What a nanobody needs to bind PtsN

A leucine sits where a helix gives way to a loop on the surface of PtsN, the PTS IIA-like nitrogen-regulatory protein of Gammaproteobacteria, and our nanobody began with its CDR2 gathered around it. Every structure and outcome we will follow was computed, and none rests on a binding measurement.

The target sequence: MNMKISDILSLSNIFSNIKCNSKKAAMELLAKNIANHDNGISQTDVIDCLVARERLGSTGIGNGIAIPHGRLKHCKKTIATFIQLHNSIDYESIDDIPVDLIFALIVPEESTDEHLEILAILARMLSEKKTVDSLRKATSSEEMFSILTN

The starting nanobody: EVQLLESGGGEVQPGGSLRLSCAASGFTIRKSIMSWYRQAPGKQREWVSTIFQNGETYYAESVKGRFTISRDNAKNTLYLQMSSLRAEDTAVYYCARNLLFLFPGEADDPNAVWGQGTLVTVKP

A model of the two together, with the target as the first chain:
Amino acid sequence: MNMKISDILSLSNIFSNIKCNSKKAAMELLAKNIANHDNGISQTDVIDCLVARERLGSTGIGNGIAIPHGRLKHCKKTIATFIQLHNSIDYESIDDIPVDLIFALIVPEESTDEHLEILAILARMLSEKKTVDSLRKATSSEEMFSILTN
Amino acid sequence: EVQLLESGGGEVQPGGSLRLSCAASGFTIRKSIMSWYRQAPGKQREWVSTIFQNGETYYAESVKGRFTISRDNAKNTLYLQMSSLRAEDTAVYYCARNLLFLFPGEADDPNAVWGQGTLVTVKP
């Protein structure tokens, strides 16, 4: 039950300075990143579950940060991706601030305790100004990985 | 300062009805995930109902068909209309604002903001 961010996010799934023009394009890119990381997961299924959750209300938590997430059938483990956008995009966040940092994750359909733990950790970490400022200044995946897992 | 204040609890006969209210301040409930939880004596707090930003509503199986969550965005107030009350509905009811939420049956949300609770007692 003591899942850490390093358990769900690999260095190879962290992307810096990504150019993206819209929330829809960002959701498609996140789904691609997650599906490419695990051969048993279809990109279409990932985008569908991310969109299904997002339709209930934006996962933009404020201060330019979003945590898109969803439950996926046949998913055996939690898989995450992190992107730092070159330009912020409208994400319909609760504070109406455009988003430039996105931490997305897909969890197994039956794993509810892991969702609560991980989402709580992410929400707390990504609410800290020091952490967020560091992520915005970071220029490499290695630097961002260190910040996210420290 | 974010605050939630529940009201409307009391004693009721089996089969009766109550409407709980939760006045919110310091944030806009329309932009938030809002939930009701309850805690019976000697038991863990359990999820009752959630309304999402888009207005979709979800209920624990034990209350489905008897309870209705709603909100008045102009008054910034969350409601729980309870009908066909049973003895097992006796509990302290808590209003909560959730930060992030995956679907139902979740344990306590450590990032939630909680009210102080309002007691509902269904007489035997």
């Amino acid at each position: 039950m003591n899942m850490k961010i390093s358990d769900i996010l690999s260095l190879s799934n962290i992307f810096s300075n990504i150019k993206c023009n819209s929330k829809k394009a960002a959701m498609e890119l996140l789904a691609k990143n997650i599906a490419n990381h695990d051969n048993g997961i279809s990109q279409t299924d990932v985008i569908d579950c991310l969109v299904a959750r997002e339709r209930l209300g934006s996962t933009g938590i404020g201060n330019g940060i979003a945590i898109p997430h969803g439950r996926l059938k046949h998913c055996k483990k939690t898989i995450a991706t992190f992107i730092q956008l070159h330009n912020s995009i409208d994400y319909e966040s609760i504070d109406d601030i455009p988003v430039d940092l996105i931490f997305a994750l897909i969890v197994p359909e039956e794993s509810t305790d892991e969702h609560l733990e991980i989402l709580a950790i992410l929400a707390r970490m990504l609410s800290e100004k020091k952490t967020v400022d560091s992520l915005r200044k970071a220029t490499s995946s290695e630097e961002m990985f260190s910040i996210l897992t420290n | 300062e974010v605050q939630l204040l529940e009201s409307g609890g009391g004693e009721v006969q089996p089969g009766g009805s109550l409407r709980l209210s939760c006045a919110a301040s310091g944030f806009t409930i329309r932009k938030s995930i809002m939930s009701w939880y309850r805690q019976a004596p000697g038991k863990q707090r359990e999820w009752v109902s959630t309304i999402f930003q888009n207005g979709e509503t979800y209920y624990a199986e034990s209350v489905k068909g008897r309870f209705t969550i709603s909100r008045d965005n102009a008054k910034n107030t969350l409601y729980l209309q309870m009908s066909s009350l049973r003895a097992e509905d006796t509990a302290v009811y808590y209003c909560a604002r959730n930060l992030l939420f995956l679907f139902p049956g979740e344990a306590d949300d450590p990032n939630a903001v909680w009210g102080q609770g309002t007691l509902v007692t269904v007489k035997p």

Numbering runs sequentially along each chain, with no antibody scheme, and residues belong to the nanobody unless marked as the target's. That leucine was target L56. F52, N54, E56 and Y58 of CDR2 lay against it, as did F103 of CDR3, while Q53 and N54 hydrogen-bonded to its backbone. In CDR3, L99, L100 and L102 together covered a largely hydrophobic patch formed by target I61, I67, H69 and L119. From CDR1, K31 made a salt bridge with target D96. Each variant was built on the best design so far, which we will call the reference.

Variant 1. E106D, in CDR3, left predicted binding essentially unchanged. The glutamate had only grazed target L116, and the shorter aspartate settled against it with the same charge. That closer fit brought no clear benefit, so the starting design remained the reference.

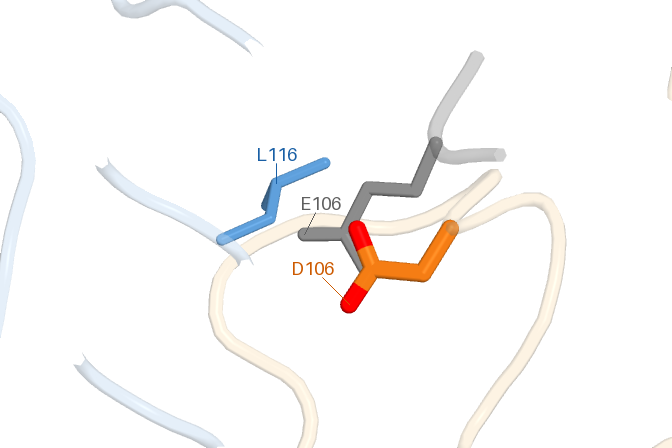
E106D beside target L116, with the old side chain in gray, the new one in orange and the target in blue. Dashes in these pictures mark polar contacts in a single prediction; the text counts only contacts that most of the models share.

Variant 2. The CDR2 pair F52L/Y58N was predicted to impair binding. Leucine at 52 still reached target L56, but asparagine at 58 did not, and N54 and E56 lost their hold on that residue too. Removing both aromatic rings may have loosened the loop, though we cannot divide the blame between the mutations.

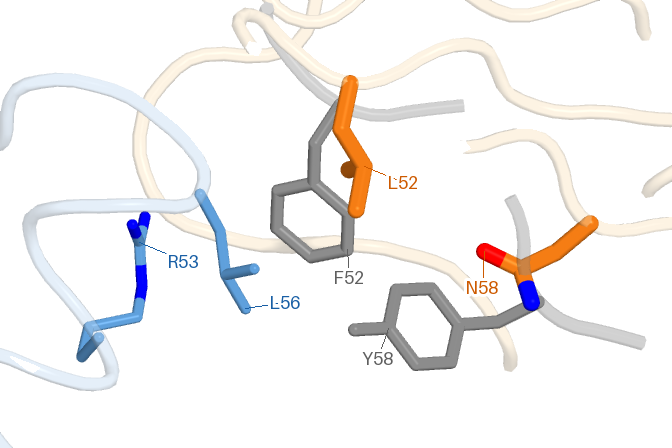
F52L/Y58N with target R53 and L56.

Variant 3. The calculation was indifferent to F52W/D109Y, in CDR2 and CDR3. The larger tryptophan kept target L56 and extended to target R53, while the tyrosine brushed target L119 and A123 from a previously unengaged position. F103 and P104 gained contacts as well, yet the broader footprint did not displace the reference.

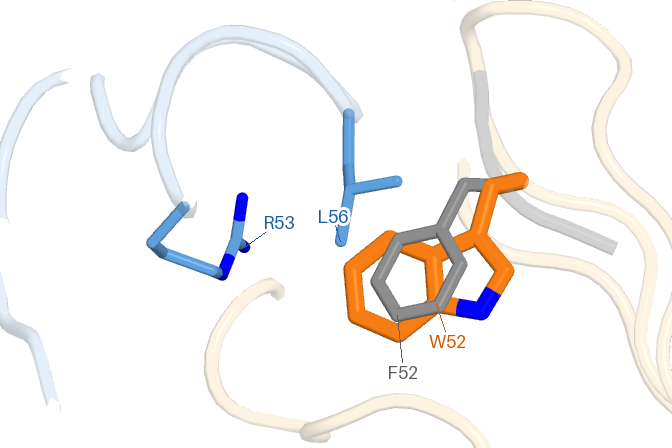
F52W with target R53 and L56.

Variant 4. L100K/P110A, both in CDR3, was disfavored by the calculation. L100 had nestled among target I61, I67 and L119, whereas lysine only skimmed target H69. Alanine at 110 kept little of the proline's contact with target A120, and L99 let go of target I61. A charge probably suited this greasy patch poorly, although losing the proline may also have mattered.

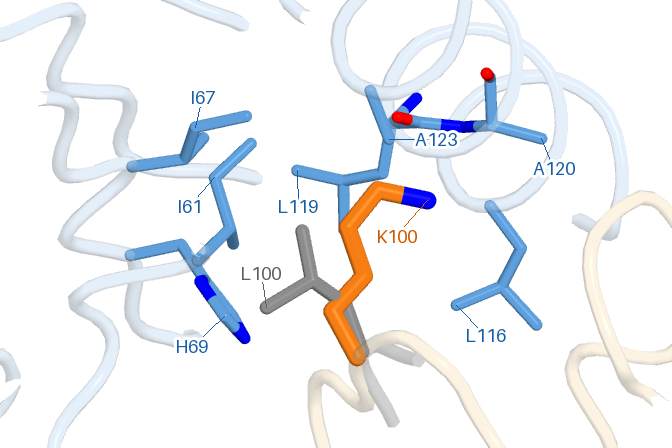
L100K near target I61, I67, H69 and L119.

Variant 5. F52E was predicted to diminish binding sharply. Phenylalanine had rested against target L56, but with glutamate the nanobody could not be placed reliably, so there were no new contacts to interpret. A plausible reading is that a carboxylate, which prefers water, could not replace a ring beside a leucine.

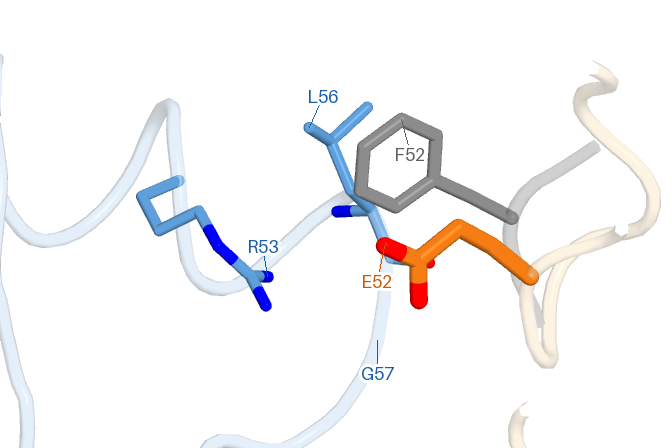
F52E with target R53, L56 and G57.

Variant 6. With F52Y, predicted binding stayed about level, and the reference stood. Tyrosine met target L56 just as phenylalanine had. Taken with the leucine, tryptophan and glutamate variants, this suggested that position 52 was comfortable with an aromatic ring and not particular about which.

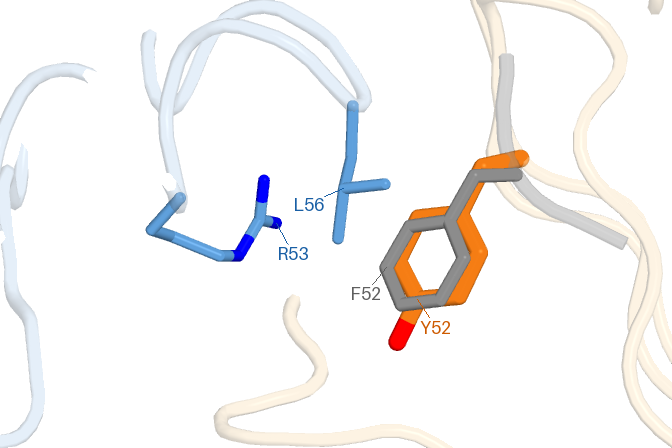
F52Y next to target R53 and L56.

Variant 7. D108W, in CDR3, made no appreciable difference to the prediction and was not kept. Neither aspartate nor tryptophan made lasting contact with the target, so the large ring apparently found nothing to bury itself against.

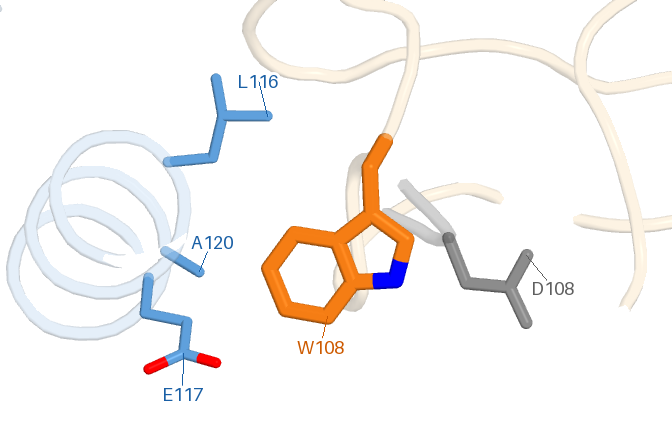
D108W with target L116, E117 and A120.

Variant 8. The CDR3 pair F103R/E106D was predicted to improve binding and became the reference. F103 had lain against target L56 and R71. Arginine stayed alongside target R71, despite their like charges, and hydrogen-bonded to the backbone of target E109 and S111 and to that serine's side chain. D106 again leaned on target L116. Elsewhere, I33 met target L56 and G57, and the L99 backbone bonded to target R53, while N54 lost its contacts. Since E106D alone had been neutral, the arginine's reach into this polar loop was the likelier source of the gain.

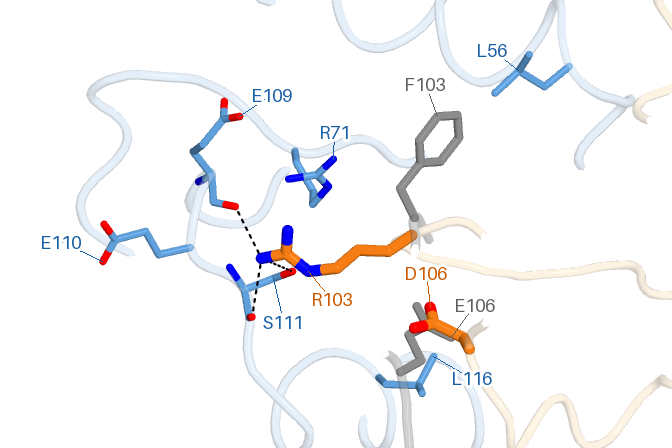
F103R/E106D among target L56, R71, E109, S111 and L116.

Variant 9. The calculation favored Y58E, in CDR2, and it was carried forward. By now the tyrosine had no persistent contact with the target, and the glutamate made none either. The contacts therefore did not explain this gain.

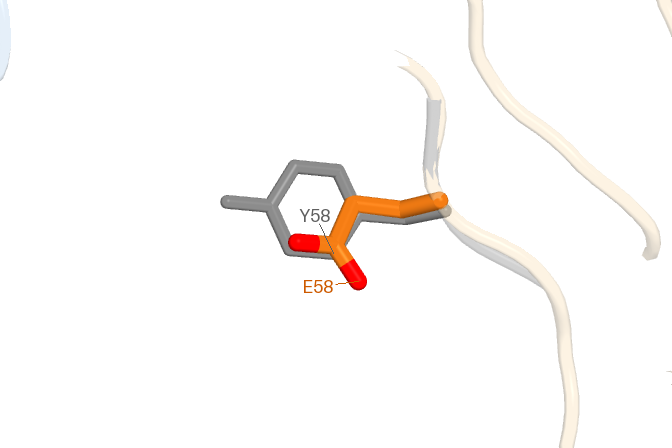
Y58E, with no target residue close enough to be drawn.

Variant 10. L99Q/F101Y, in CDR3, was predicted to diminish binding. Glutamine still touched target I61, but the backbone hydrogen bond from position 99 to target R53 was gone. Tyrosine reproduced the contacts of F101 with target R53, L56 and H69. Meanwhile L100 slipped off target I61, and I33 off target L56. Added polarity may have unsettled the hydrophobic center, though this pair alone could not say which mutation was responsible.

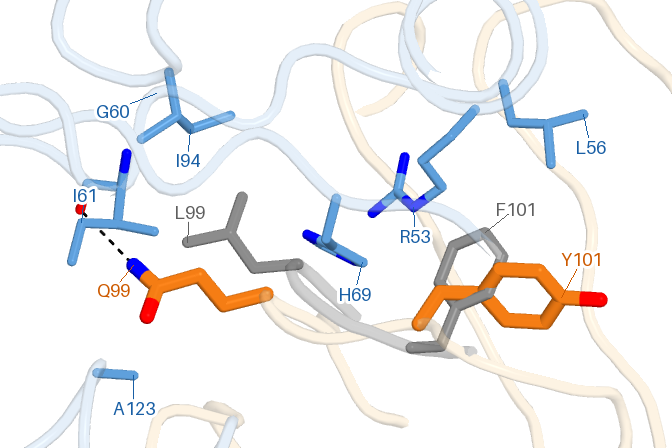
L99Q/F101Y with target R53, L56, I61 and H69.

Variant 11. Q53Y/F101E, spanning CDR2 and CDR3, was strongly disfavored by the calculation. Q53 had hydrogen-bonded to the backbone of target L56 and S58, whereas tyrosine made only glancing contacts. Glutamate at 101 kept the backbone bond to target R53 but gave up the one to target H69, along with the ring's packing against target R53 and L56. R103 also lost target S111. Either bulk at 53 or charge at 101 could have done the damage.

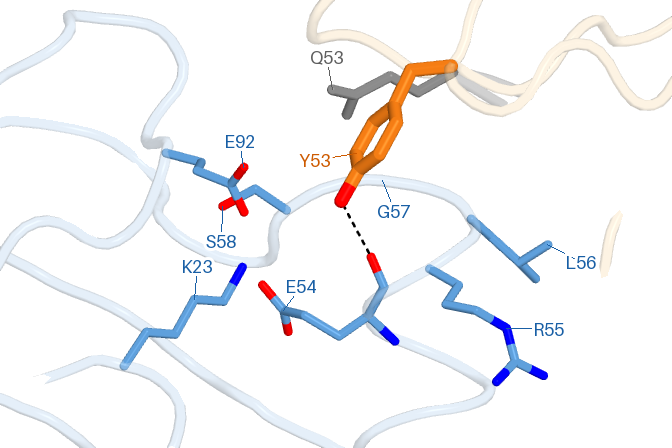
Q53Y near target R55, L56, G57, S58 and E92.

Variant 12. On its own, F101Y was predicted to impair binding. Its contacts with target R53, L56 and H69 were unchanged, but its neighbors rearranged. L100 left target I61, L102 traded packing against target R71 for target H69 and G70, and Q53 lost its bond to target S58. A new salt bridge from R103 to target D113 did not compensate. The hydroxyl tolerated at 52 seemed hard to accommodate here, and might have been enough to explain variant 10.

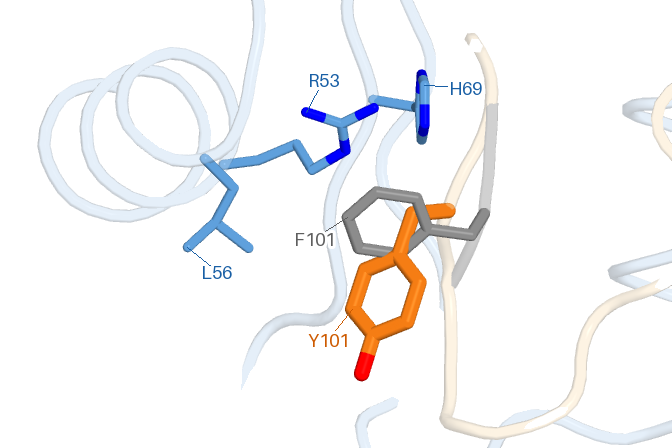
F101Y beside target R53, L56 and H69.

Variant 13. L100I/N111V, in CDR3, was predicted to impair binding severely. Isoleucine kept target H69 and L119 but missed target I61, and valine lost the light contacts that N111 had made. The whole nanobody shifted, costing I33 its packing and L99 its bond to target R53, although N54 regained backbone bonds. Both new side chains branch close to the backbone, which may have reshaped the loop, but neither was tested alone.

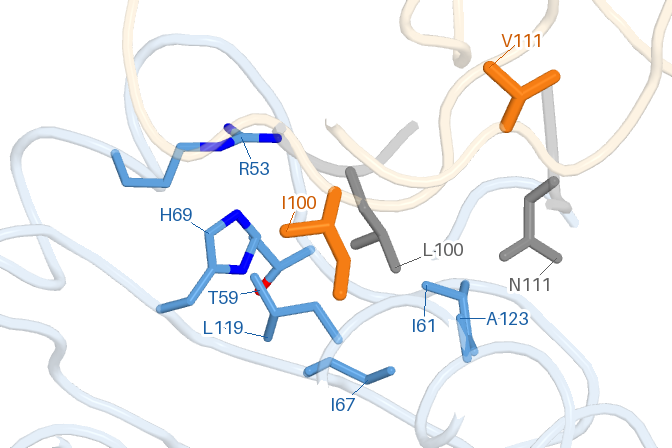
L100I/N111V with target I61, H69, L119 and A123.

Variant 14. Q53A, in CDR2, was predicted to boost binding and joined the reference. Alanine gave up the glutamine's contacts with target G57 and S58 but preserved the backbone-to-backbone hydrogen bond with target L56, and N54 came back against that leucine. Perhaps a small side chain let the loop sit more comfortably, since the main chain could supply the bond by itself.

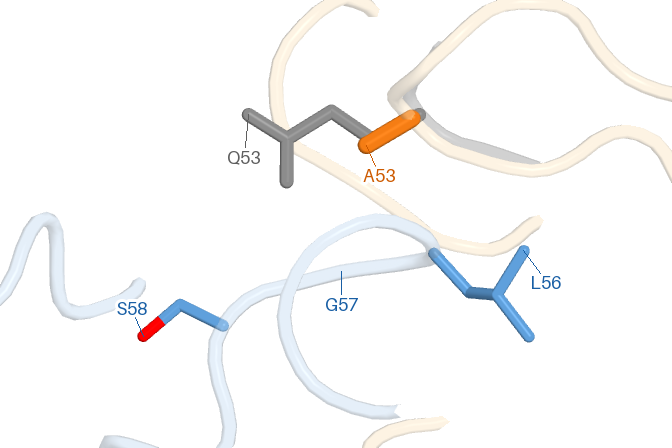
Q53A with target L56, G57 and S58.

Variant 15. The calculation heavily disfavored K31T, in CDR1. The salt bridge to target D96 disappeared, and a backbone hydrogen bond to target S58 appeared instead. N54, L99 and L100 also lost packing against target L56, I94 and I61, respectively. The long, charged lysine probably tethered this edge of the interface in a way that a short, neutral threonine could not.

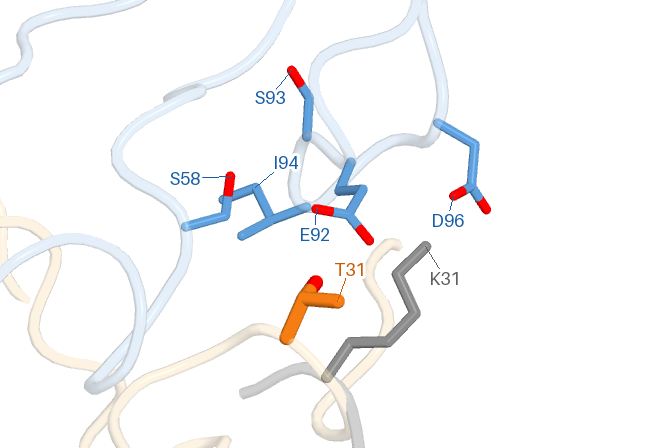
K31T near target S58, I94 and D96.

Variant 16. N54Y/R103S, in CDR2 and CDR3, was predicted to diminish binding. Tyrosine exchanged the contact with target L56 for packing against target R55 and a hydrogen bond to target E92. Serine bonded to target R71 and removed the pairing of like charges, but lost the bonds to target E109 and S111. This fitted the idea that the arginine's reach outweighed its repulsion, although N54Y may have shared the cost.

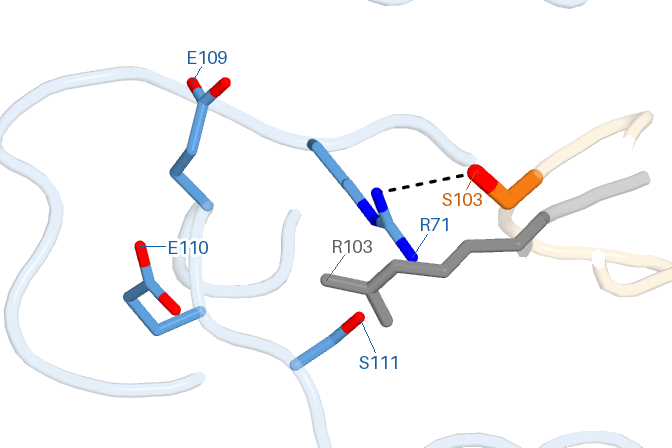
R103S with target R71, E109, E110 and S111.

Variant 17. A53F was disfavored by a wide margin in the calculation. The backbone bond to target L56 survived and the ring lay against target G57, but N54 lost target L56, and the distant P110 lost target A123 and R124. Bulk here may have tilted the nanobody. That would agree with the gain from alanine and the poor showing of the variant carrying Q53Y.

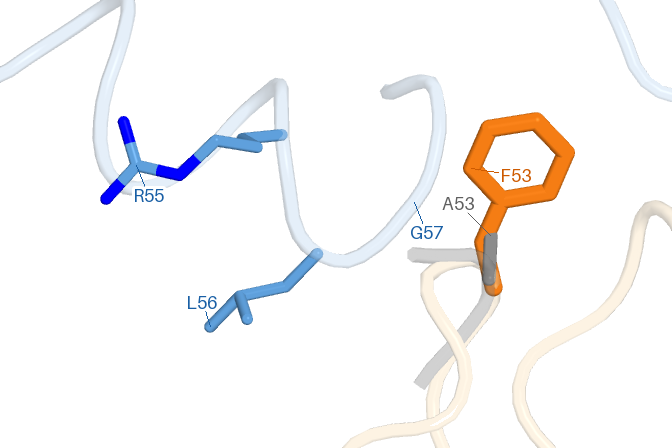
A53F beside target R55, L56 and G57.

Variant 18. R97N, at the base of CDR3, was predicted to impair binding. The long arginine had rested on target I94, which asparagine scarcely reached. F27 and T28 picked up contacts with that isoleucine, but L99 lost it, and N54 and L100 parted from target L56 and I61. Arginine had shown no salt bridge, so its value may have lain in its length.

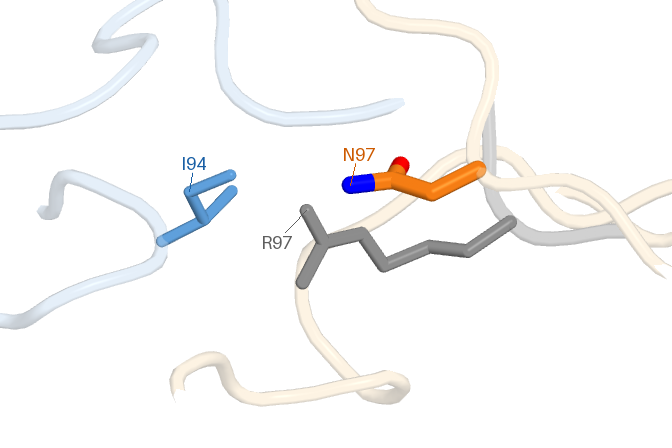
R97N next to target I94.

The best design overall was therefore variant 14, carrying Q53A/Y58E/F103R/E106D. The calculation favored it strongly over the start, and its interface was modelled with confidence.

Its sequence: EVQLLESGGGEVQPGGSLRLSCAASGFTIRKSIMSWYRQAPGKQREWVSTIFANGETEYAESVKGRFTISRDNAKNTLYLQMSSLRAEDTAVYYCARNLLFLRPGDADDPNAVWGQGTLVTVKP

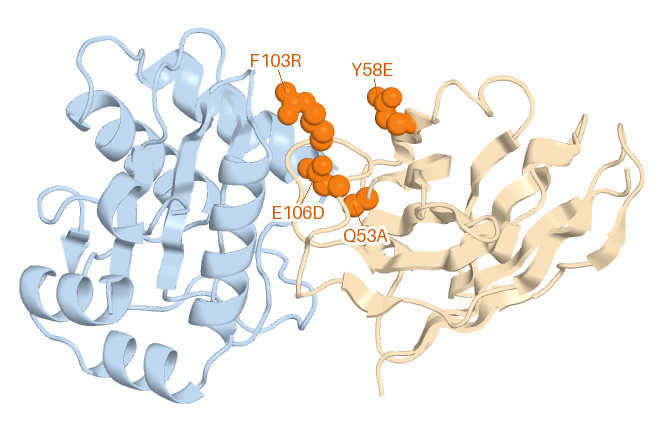
The final complex, with the target in pale blue, the nanobody in pale orange and the side chains that differ from the start as orange spheres.

So what did this target want from a binder? The predictions favored a hydrophobic center supplied by CDR3. L99 and L100 covered the surface around target I61, phenylalanine at 101 lay against target R53 and L56, and L102, which was never varied, reached target V107, H115, L116 and L119. Around target L56, they favored an aromatic ring at 52 and a small residue at 53 that kept the backbone hydrogen bond.

At the rim, they favored long, basic side chains: K31 to pair with target D96, R97 to lie against target I94, and R103 to hydrogen-bond to target E109 and S111. Glutamate was preferred to tyrosine at 58 for no visible reason, and either acid served at 106.

The predictions argued against acid at 52, a large ring at 53, shortening 31 or 97, and even an added hydroxyl at 101. Variants that put charge at 100 or 101, or isoleucine at 100, also fared badly, though each carried a second mutation. Extra contacts alone were a poor guide to predicted binding, whereas losing the fit of L100 against target I61 was a recurring warning sign.